The target is RNA polymerase subunit sigma-70 from Bacteroidota, possibly a single domain of it. Its site is a helical surface that mixes hydrophobic, polar and charged side chains, and the binder is a nanobody.

Target sequence: MPNLINNTSDTTLIALIKDGDSSAFRQLVDRYKDVSLSLAFSILKDSDIAEDALQESFLKVYKNIHKFRAKASFATWLYRIVVNTSIKEAMKMLKSDEALLLQLYYLSELSVKEIMLVTKFKRSKVKVTLHRGRENLRLVLGNILGEEIELLL

Starting nanobody: QVQLVESGGGLVQPGGSLRLSCAASGFTISLYSFAWFRQAPGKEREGVSWLNGFSGRTTYVDSVKDRFTISRHNANNTVYLQMNMLKPEDTAIYYCAAVDFLSKARAASEFDYWGQGTQVTVSS

The two are predicted to dock like this:
């Protein structure tokens, strides 16, 4: 059979993947792997951690491919998953209280009062730890798209 | 639909070498991660080596590090375990296992496909 790899669009590959074609998914992975790894590494600064974040990102893509709507490009959708996964991994590099409170406040969207109830921390500890956590997260994240980090923080 | 068949086991003297083969039929081998497990008489099945199908990274349990090498040969759809400097404590049934290449599997319970096993016996 002739090899048509370079002529296959993202739209065609995604349709094949939705029909259960696992080889089409590997092609999609291979197409974006280097760029996506560079993006994860720019955030995480560690190649082993970046490889792990990338593998998790493509697992999320695979599990959620049926939810992809062609209103934005596949690349845009993929890179958002890679960035969000990498930021979550970066939060794990913080002190345990900082990582916990940042996850509760920004990812679980709990109020300071709700965090006090869940953690048994006093209000002052919650506020100080969130402030310190945000500053330390900025140091870990380096130069990423400022708009997305500002929304997180 | 996928099948794993191990071969290459046998009896060998201490210090010898063996190469185990895991032939994968019904597979596109690049879509899977692989591992070798072993089970000695009276013991629990334990992991020996892992090949991450996503990254190509290989890892080993400390007791076999620098003696064993896991590898994948796409052309013949086979995974290998090269075992050098064999010791009597390496005596076990060796199993090939596979899981999809997106899964970060380590423990035996995380692998979906298993071969029948091949016996390795190291004795003087």
């Amino acid at each position: 059979m002739p090899n048509l790899i370079n002529n296959t669009s993202d739209t065609t590959l995604i349709a094949l993947i939705k029909d259960g074609d696992s080889s089409a998914f590997r092609q999609l992975v291979d197409r974006y792997k280097d760029v996506s790894l560079s993006l994860a590494f720019s955030i995480l600064k560690d190649s082993d951690i970046a490889e792990d974040a990338l593998q998790e990102s493509f697992l999320k893509v695979y599990k959620n491919i049926h939810k992809f709507r062609a209103k934005a490009s596949f690349a845009t959708w993929l890179y958002r998953i890679v960035v969000n996964t990498s930021i979550k991994e970066a939060m794990k590099m913080l002190k345990s209280d900082e990582a916990l409170l940042l996850q509760l406040y920004y990812l679980s969207e709990l109020s300071v009062k709700e965090i006090m109830l869940v953690t048994k921390f006093k209000r002052s500890k919650v506020k100080v730890t969130l402030h310190r956590g945000r500053e330390n997260l900025r140091l870990v994240l380096g130069n990423i798209l400022g708009e997305e980090i500002e929304l997180l923080l | 639909q996928v099948q794993l068949v191990e071969s290459g086991g046998g009896l060998v003297q201490p210090g010898g070498s063996l190469r185990l083969s895991c032939a994968a039929s019904g597979f596109t081998i690049s879509l899977y991660s692989f591992a070798w497990f072993r089970q000695a008489p009276g013991k629990e099945r334990e992991g020996v080596s892992w090949l991450n199908g996503f990254s190509g990274r290989t890892t080993y349990v400390d007791s076999v590090k620098d003696r064993f090498t896991i590898s994948r040969h796409n052309a013949n759809n086979t995974v290998y375990l090269q075992m050098n400097m064999l010791k009597p404590e390496d005596t076990a049934i060796y199993y090939c296992a596979a899981v999809d290449f997106l899964s970060k599997a380590r423990a035996a319970s995380e692998f979906d496909y298993w071969g029948q096993g091949t016996q390795v016996t190291v004795s003087s």

All structures and effects described here come from computation, not from experiment. Residues are numbered sequentially along each chain, not by an antibody scheme.

In the starting model, CDR1 places Leu31 against target Ser22, Ser23 and Arg26, and Ser30 has a backbone hydrogen bond with that arginine. CDR2 contributes Asn52, Gly53, Phe54 and Arg57 to the interface, and CDR3 adds Phe101, Leu102 and Lys104. Each mutant is made from and compared with the incumbent, the best design so far.

With N52D/G53R/F54L/F101E, the predicted affinity for the target falls sharply. In the incumbent, binder Phe54 lies against target Val29, Leu54, Gln55 and Phe58, and binder Phe101 against target Phe25, Arg26 and Val29. The mutant cannot be placed reliably. Removing both rings while adding charges may spoil this packing, though no one change can be blamed.

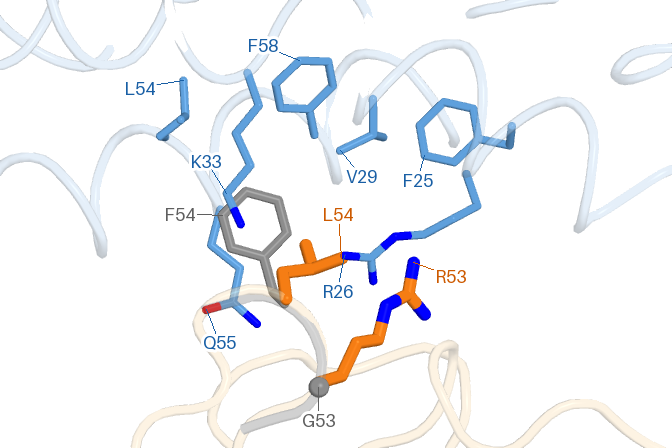
F54L and G53R overlaid on the incumbent's pose near target Arg26, Val29 and Phe58, with old side chains gray, new ones orange and target residues blue. In every panel, a dashed line is a polar contact in that particular model; the text counts only contacts that most of the models share.

There is reason to expect that L31V/G53S/S55N/F101I makes binding much weaker. Binder Leu31 and Phe101 both rest on target Arg26 beforehand, and their smaller, β-branched replacements may cover it less well. No dependable model of the new complex emerges to check this.

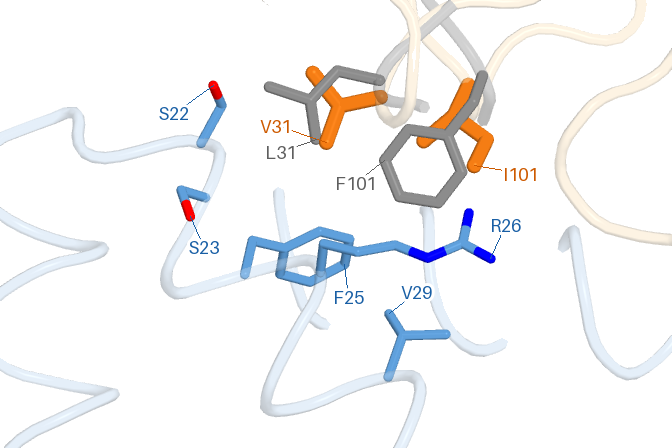
F101I and L31V beside target Ser22, Ser23, Phe25, Arg26 and Val29.

Computed ranking places L102T below the incumbent. Binder Leu102 sits among target Phe25, Phe58, Leu59 and Tyr62. The mutant's binding position is uncertain, but threonine is plausibly too small and polar for this hydrophobic patch.

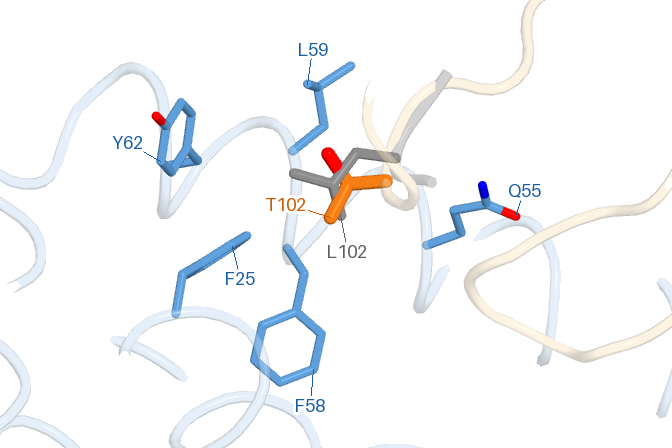
L102T with target Phe25, Phe58, Leu59 and Tyr62.

For N52T, predicted affinity is greatly worsened. Binder Asn52 hydrogen-bonds to target Gln55, and with threonine no convincing complex forms in the model. The shorter reach of its hydroxyl may leave it unable to stand in for the amide.

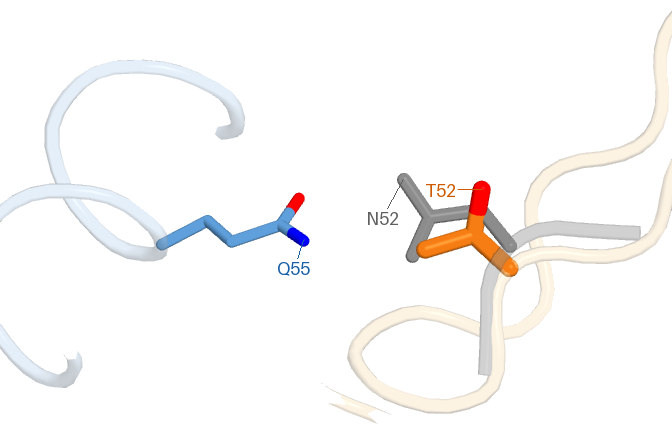
N52T next to target Gln55.

S103G seems to diminish the modelled affinity. Binder Ser103 only grazes target Gln55. Glycine gains a backbone hydrogen bond to that residue, but binder Lys104 stops packing against it. The lost packing, or a more flexible loop, may outweigh the new bond.

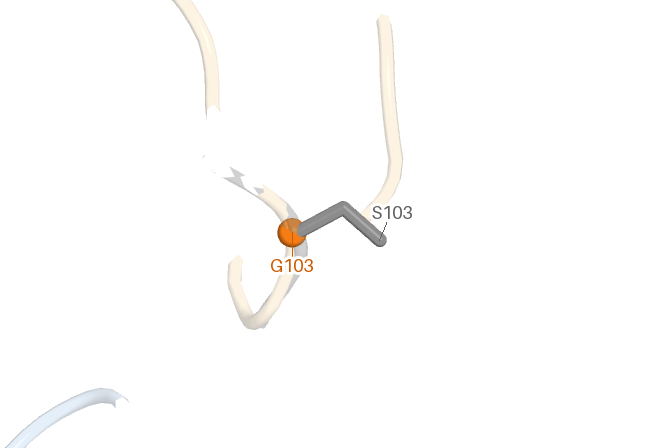
S103G, with no target residue near enough to draw.

G53Y/F101Y probably impairs binding, and the predicted loss is large. Binder Gly53 has a backbone hydrogen bond with target Arg26, where a tyrosine ring could be crowded, while binder Tyr101 would bring a hydroxyl toward target Phe25 and Val29. Both explanations are tentative, since the mutant has no clear placement.

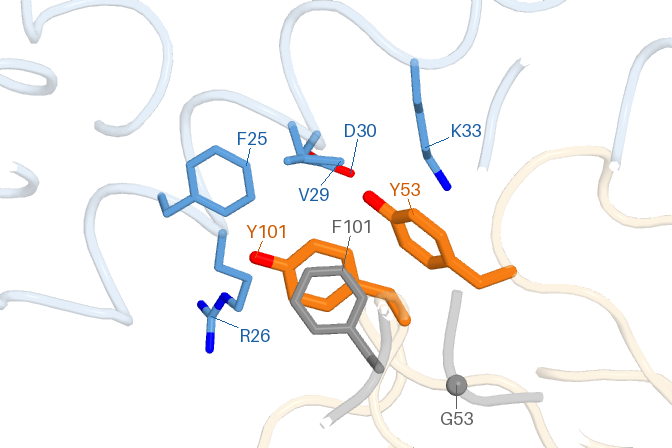
F101Y and G53Y near target Phe25, Arg26, Val29 and Lys33.

With N52Y/L102A, computed affinity drops steeply. The pair removes the amide that bonds to target Gln55 and most of the side chain that meets the patch around target Leu59. The new contacts are unresolved, but the result agrees with the single changes at both positions.

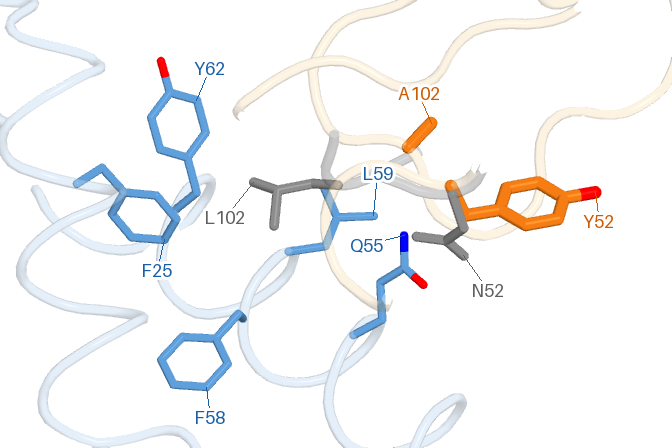
L102A and N52Y laid onto the incumbent's pose, with target Phe25, Gln55, Phe58 and Leu59.

G53N/L102F is expected to make binding stronger, and this mutant becomes the incumbent. Binder Asn53 keeps the backbone hydrogen bond to target Arg26, so glycine is not required there. Binder Phe102 retains packing with target Phe25, Leu59 and Tyr62 and the backbone bond to Gln55, but leaves Phe58. These contacts do not explain the gain or show which change supplies it.

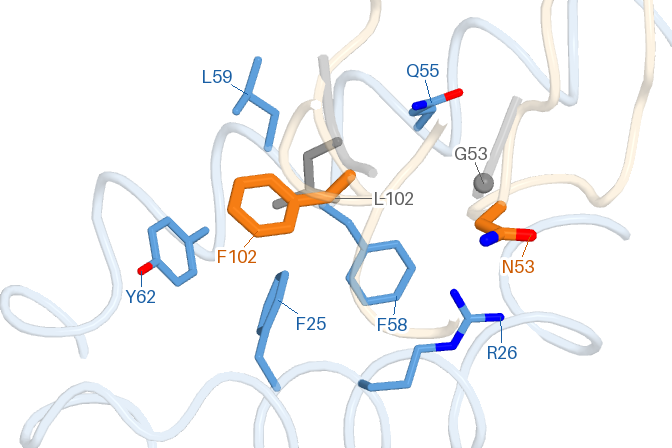
L102F and G53N with target Phe25, Arg26, Gln55, Leu59 and Tyr62.

The prediction for S30R/F54W places it far below the incumbent. Binder Ser30 now just brushes target Arg26, so arginine would bring like charges together. Tryptophan may also be too large for the space that binder Phe54 fills. The mutant lacks a trustworthy structure to confirm either idea.

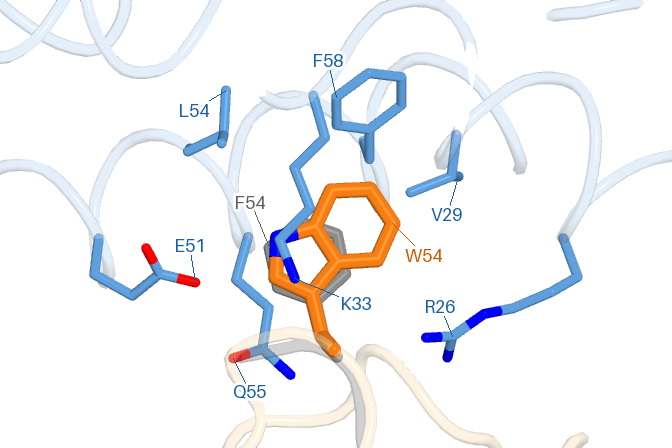
F54W superimposed on the incumbent's pose, among target Val29, Leu54, Gln55 and Phe58.

For F54Q, modelled affinity is much worse. The single change trades the ring lying on target Val29, Leu54, Gln55 and Phe58 for a polar amide, and the binder no longer finds a well-defined position. This points to hydrophobic packing by binder Phe54 as an anchor.

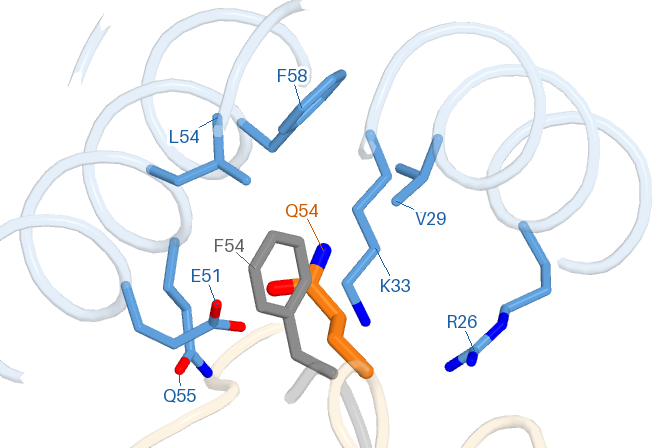
F54Q on the incumbent's pose, near target Val29, Leu54, Gln55 and Phe58.

N52A/K104A seems to diminish predicted affinity severely. Binder Lys104 makes only glancing contact with target Asp52 and Gln55 in the incumbent, so losing the hydrogen bond from binder Asn52 is the likelier cause, as N52T also suggests. How the mutant would sit is unclear.

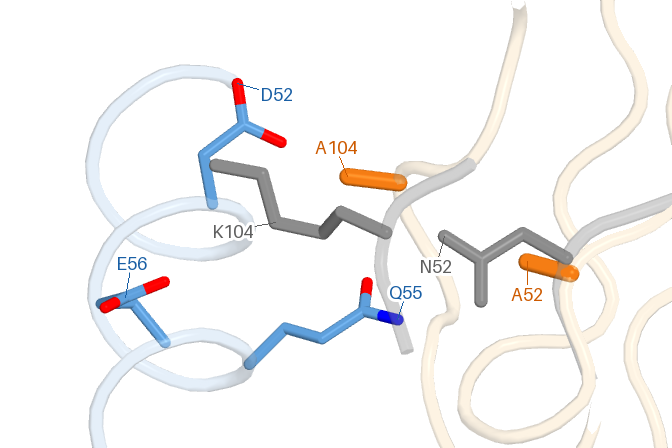
K104A and N52A overlaid on the incumbent's pose by target Asp52, Gln55 and Glu56.

L31Y/F54T/F101K/S103H probably impairs binding heavily, according to the computation. Three hydrophobic contacts change at once, and binder Lys101 would put a positive charge near target Arg26. With no reliable complex, the separate effects remain unknown.

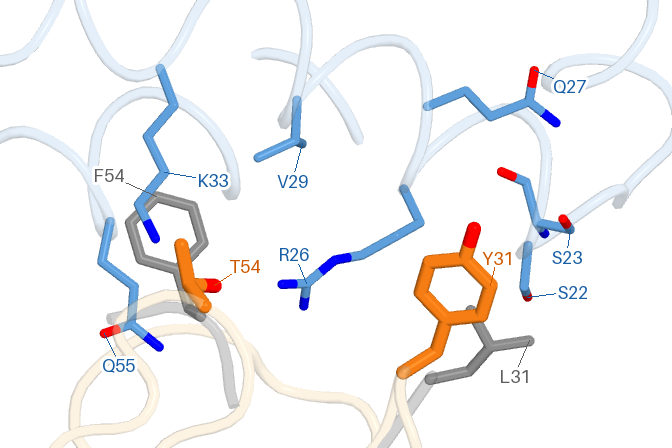
F54T and L31Y laid onto the incumbent's pose, with target Ser22, Arg26, Val29 and Gln55.

With L31G/F54Y/R57Y/F101Y, expected affinity falls a long way. Glycine removes the side chain lying on target Ser22, Ser23 and Arg26, and tyrosine cannot reproduce the salt bridges from binder Arg57 to target Asp48 and Asp52. The hydroxyls added at binder positions 54 and 101 may also be costly to bury, although the mutant's placement is in doubt.

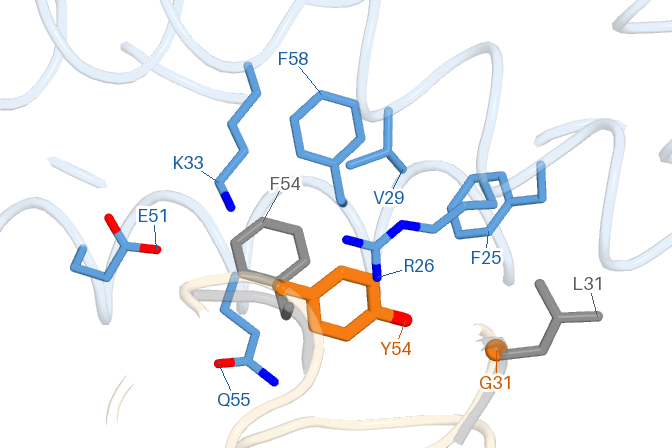
F54Y and L31G on the incumbent's pose, beside target Arg26, Val29, Gln55 and Phe58.

There is reason to expect that F102I strengthens binding, and it is carried forward. Binder Ile102 regains target Phe58 and gives up Tyr62, while keeping Phe25, Leu59 and the backbone bond to Gln55. A branched aliphatic side chain apparently fits this patch better than a flat ring.

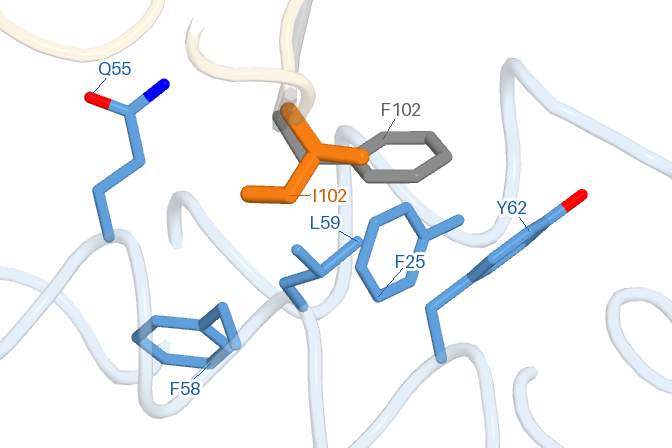
F102I among target Phe25, Phe58, Leu59 and Tyr62.

Computed ranking puts F54R/R57K far below the incumbent. Arginine brings a charge into the largely hydrophobic seat of binder Phe54, close to target Lys33. Lysine preserves the charge at binder position 57, but without a credible model its bridges to target Asp48 and Asp52 cannot be assessed.

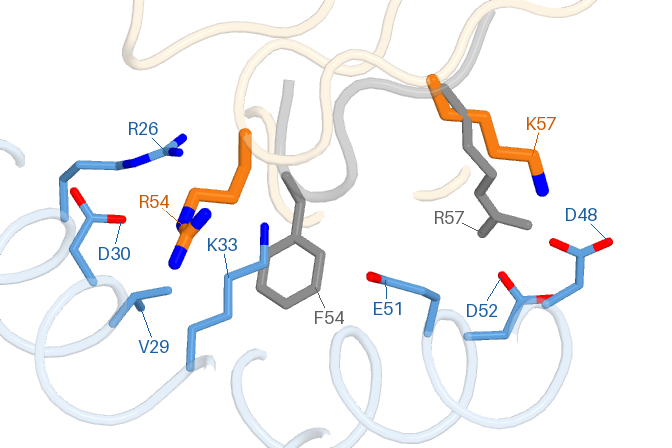
F54R and R57K superimposed on the incumbent's pose, with target Val29, Lys33, Asp48 and Asp52.

For S30D/S55N/S103Y/K104R, predicted affinity is improved, and all four changes join the incumbent. Binder Tyr103 reaches target Leu59, where serine only skimmed Gln55. Binder Arg104 keeps the packing on target Gln55 and adds packing and a salt bridge with Asp52. Binder Asp30 retains the backbone bond to target Arg26, and binder Asn55 stays peripheral. The new CDR3 contacts are a plausible source of the gain, but neither is tested alone.

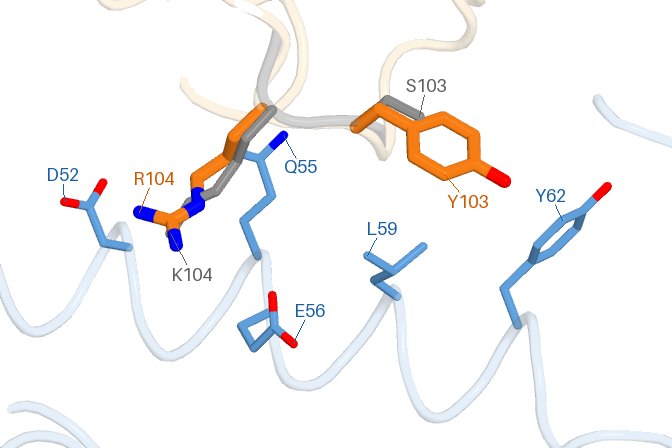
K104R and S103Y near target Asp52, Gln55 and Leu59.

D30E/F54L seems to diminish computed affinity greatly. Binder Glu30 keeps the backbone bond to target Arg26. Binder Leu54 still touches target Leu54 and Gln55 but loses Val29 and Phe58, while binder Arg57 swaps its salt bridge with target Asp52 for one with Glu51. The reduced packing is the likelier cause, in line with F54Q.

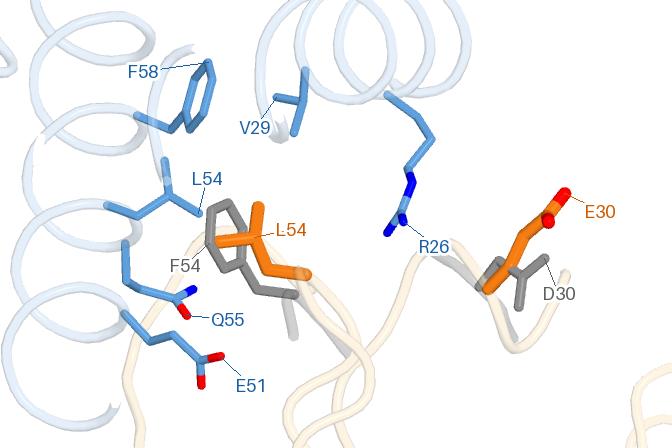
F54L and D30E with target Arg26, Val29, Leu54, Gln55 and Phe58.

The best design overall carries S30D/G53N/S55N/L102I/S103Y/K104R. It is predicted to bind far better than the starting nanobody, with moderate confidence in the modelled interface.

Final sequence: QVQLVESGGGLVQPGGSLRLSCAASGFTIDLYSFAWFRQAPGKEREGVSWLNNFNGRTTYVDSVKDRFTISRHNANNTVYLQMNMLKPEDTAIYYCAAVDFIYRARAASEFDYWGQGTQVTVSS

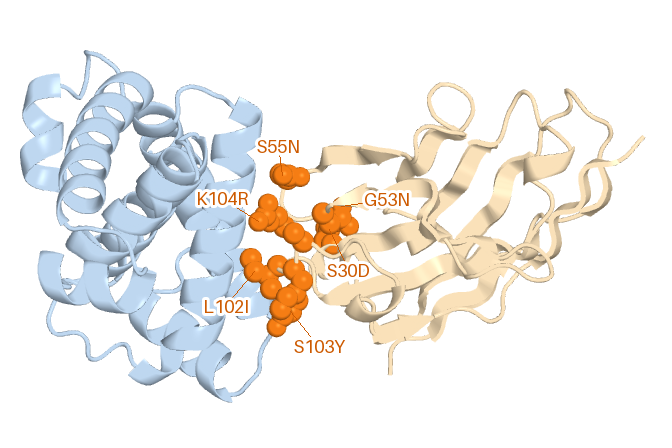
The whole final complex, with the target pale blue, the binder pale orange and side chains that differ from the start as orange spheres.

Against this target, the predictions favor a hydrophobic center: binder Phe54 on target Val29, Leu54 and Phe58, and a sizeable nonpolar residue at binder position 102 on target Phe25, Phe58 and Leu59, with isoleucine preferred to phenylalanine. Binder Phe101 and Leu31 extend the packing around target Arg26 and look worth keeping, although they are only ever changed alongside other residues.

Around this center, the favored design hydrogen-bonds to target Gln55 through binder Asn52 and the CDR3 backbone, pairs binder Arg57 and Arg104 with target Asp52, and lays binder Tyr103 on target Leu59. Binder positions 30, 53 and 55 accept small polar or acidic replacements, namely Asp30, Asn53 and Asn55. The predictions argue against replacing binder Phe54 or Asn52, putting a small polar residue at 102, or introducing glycine at 103.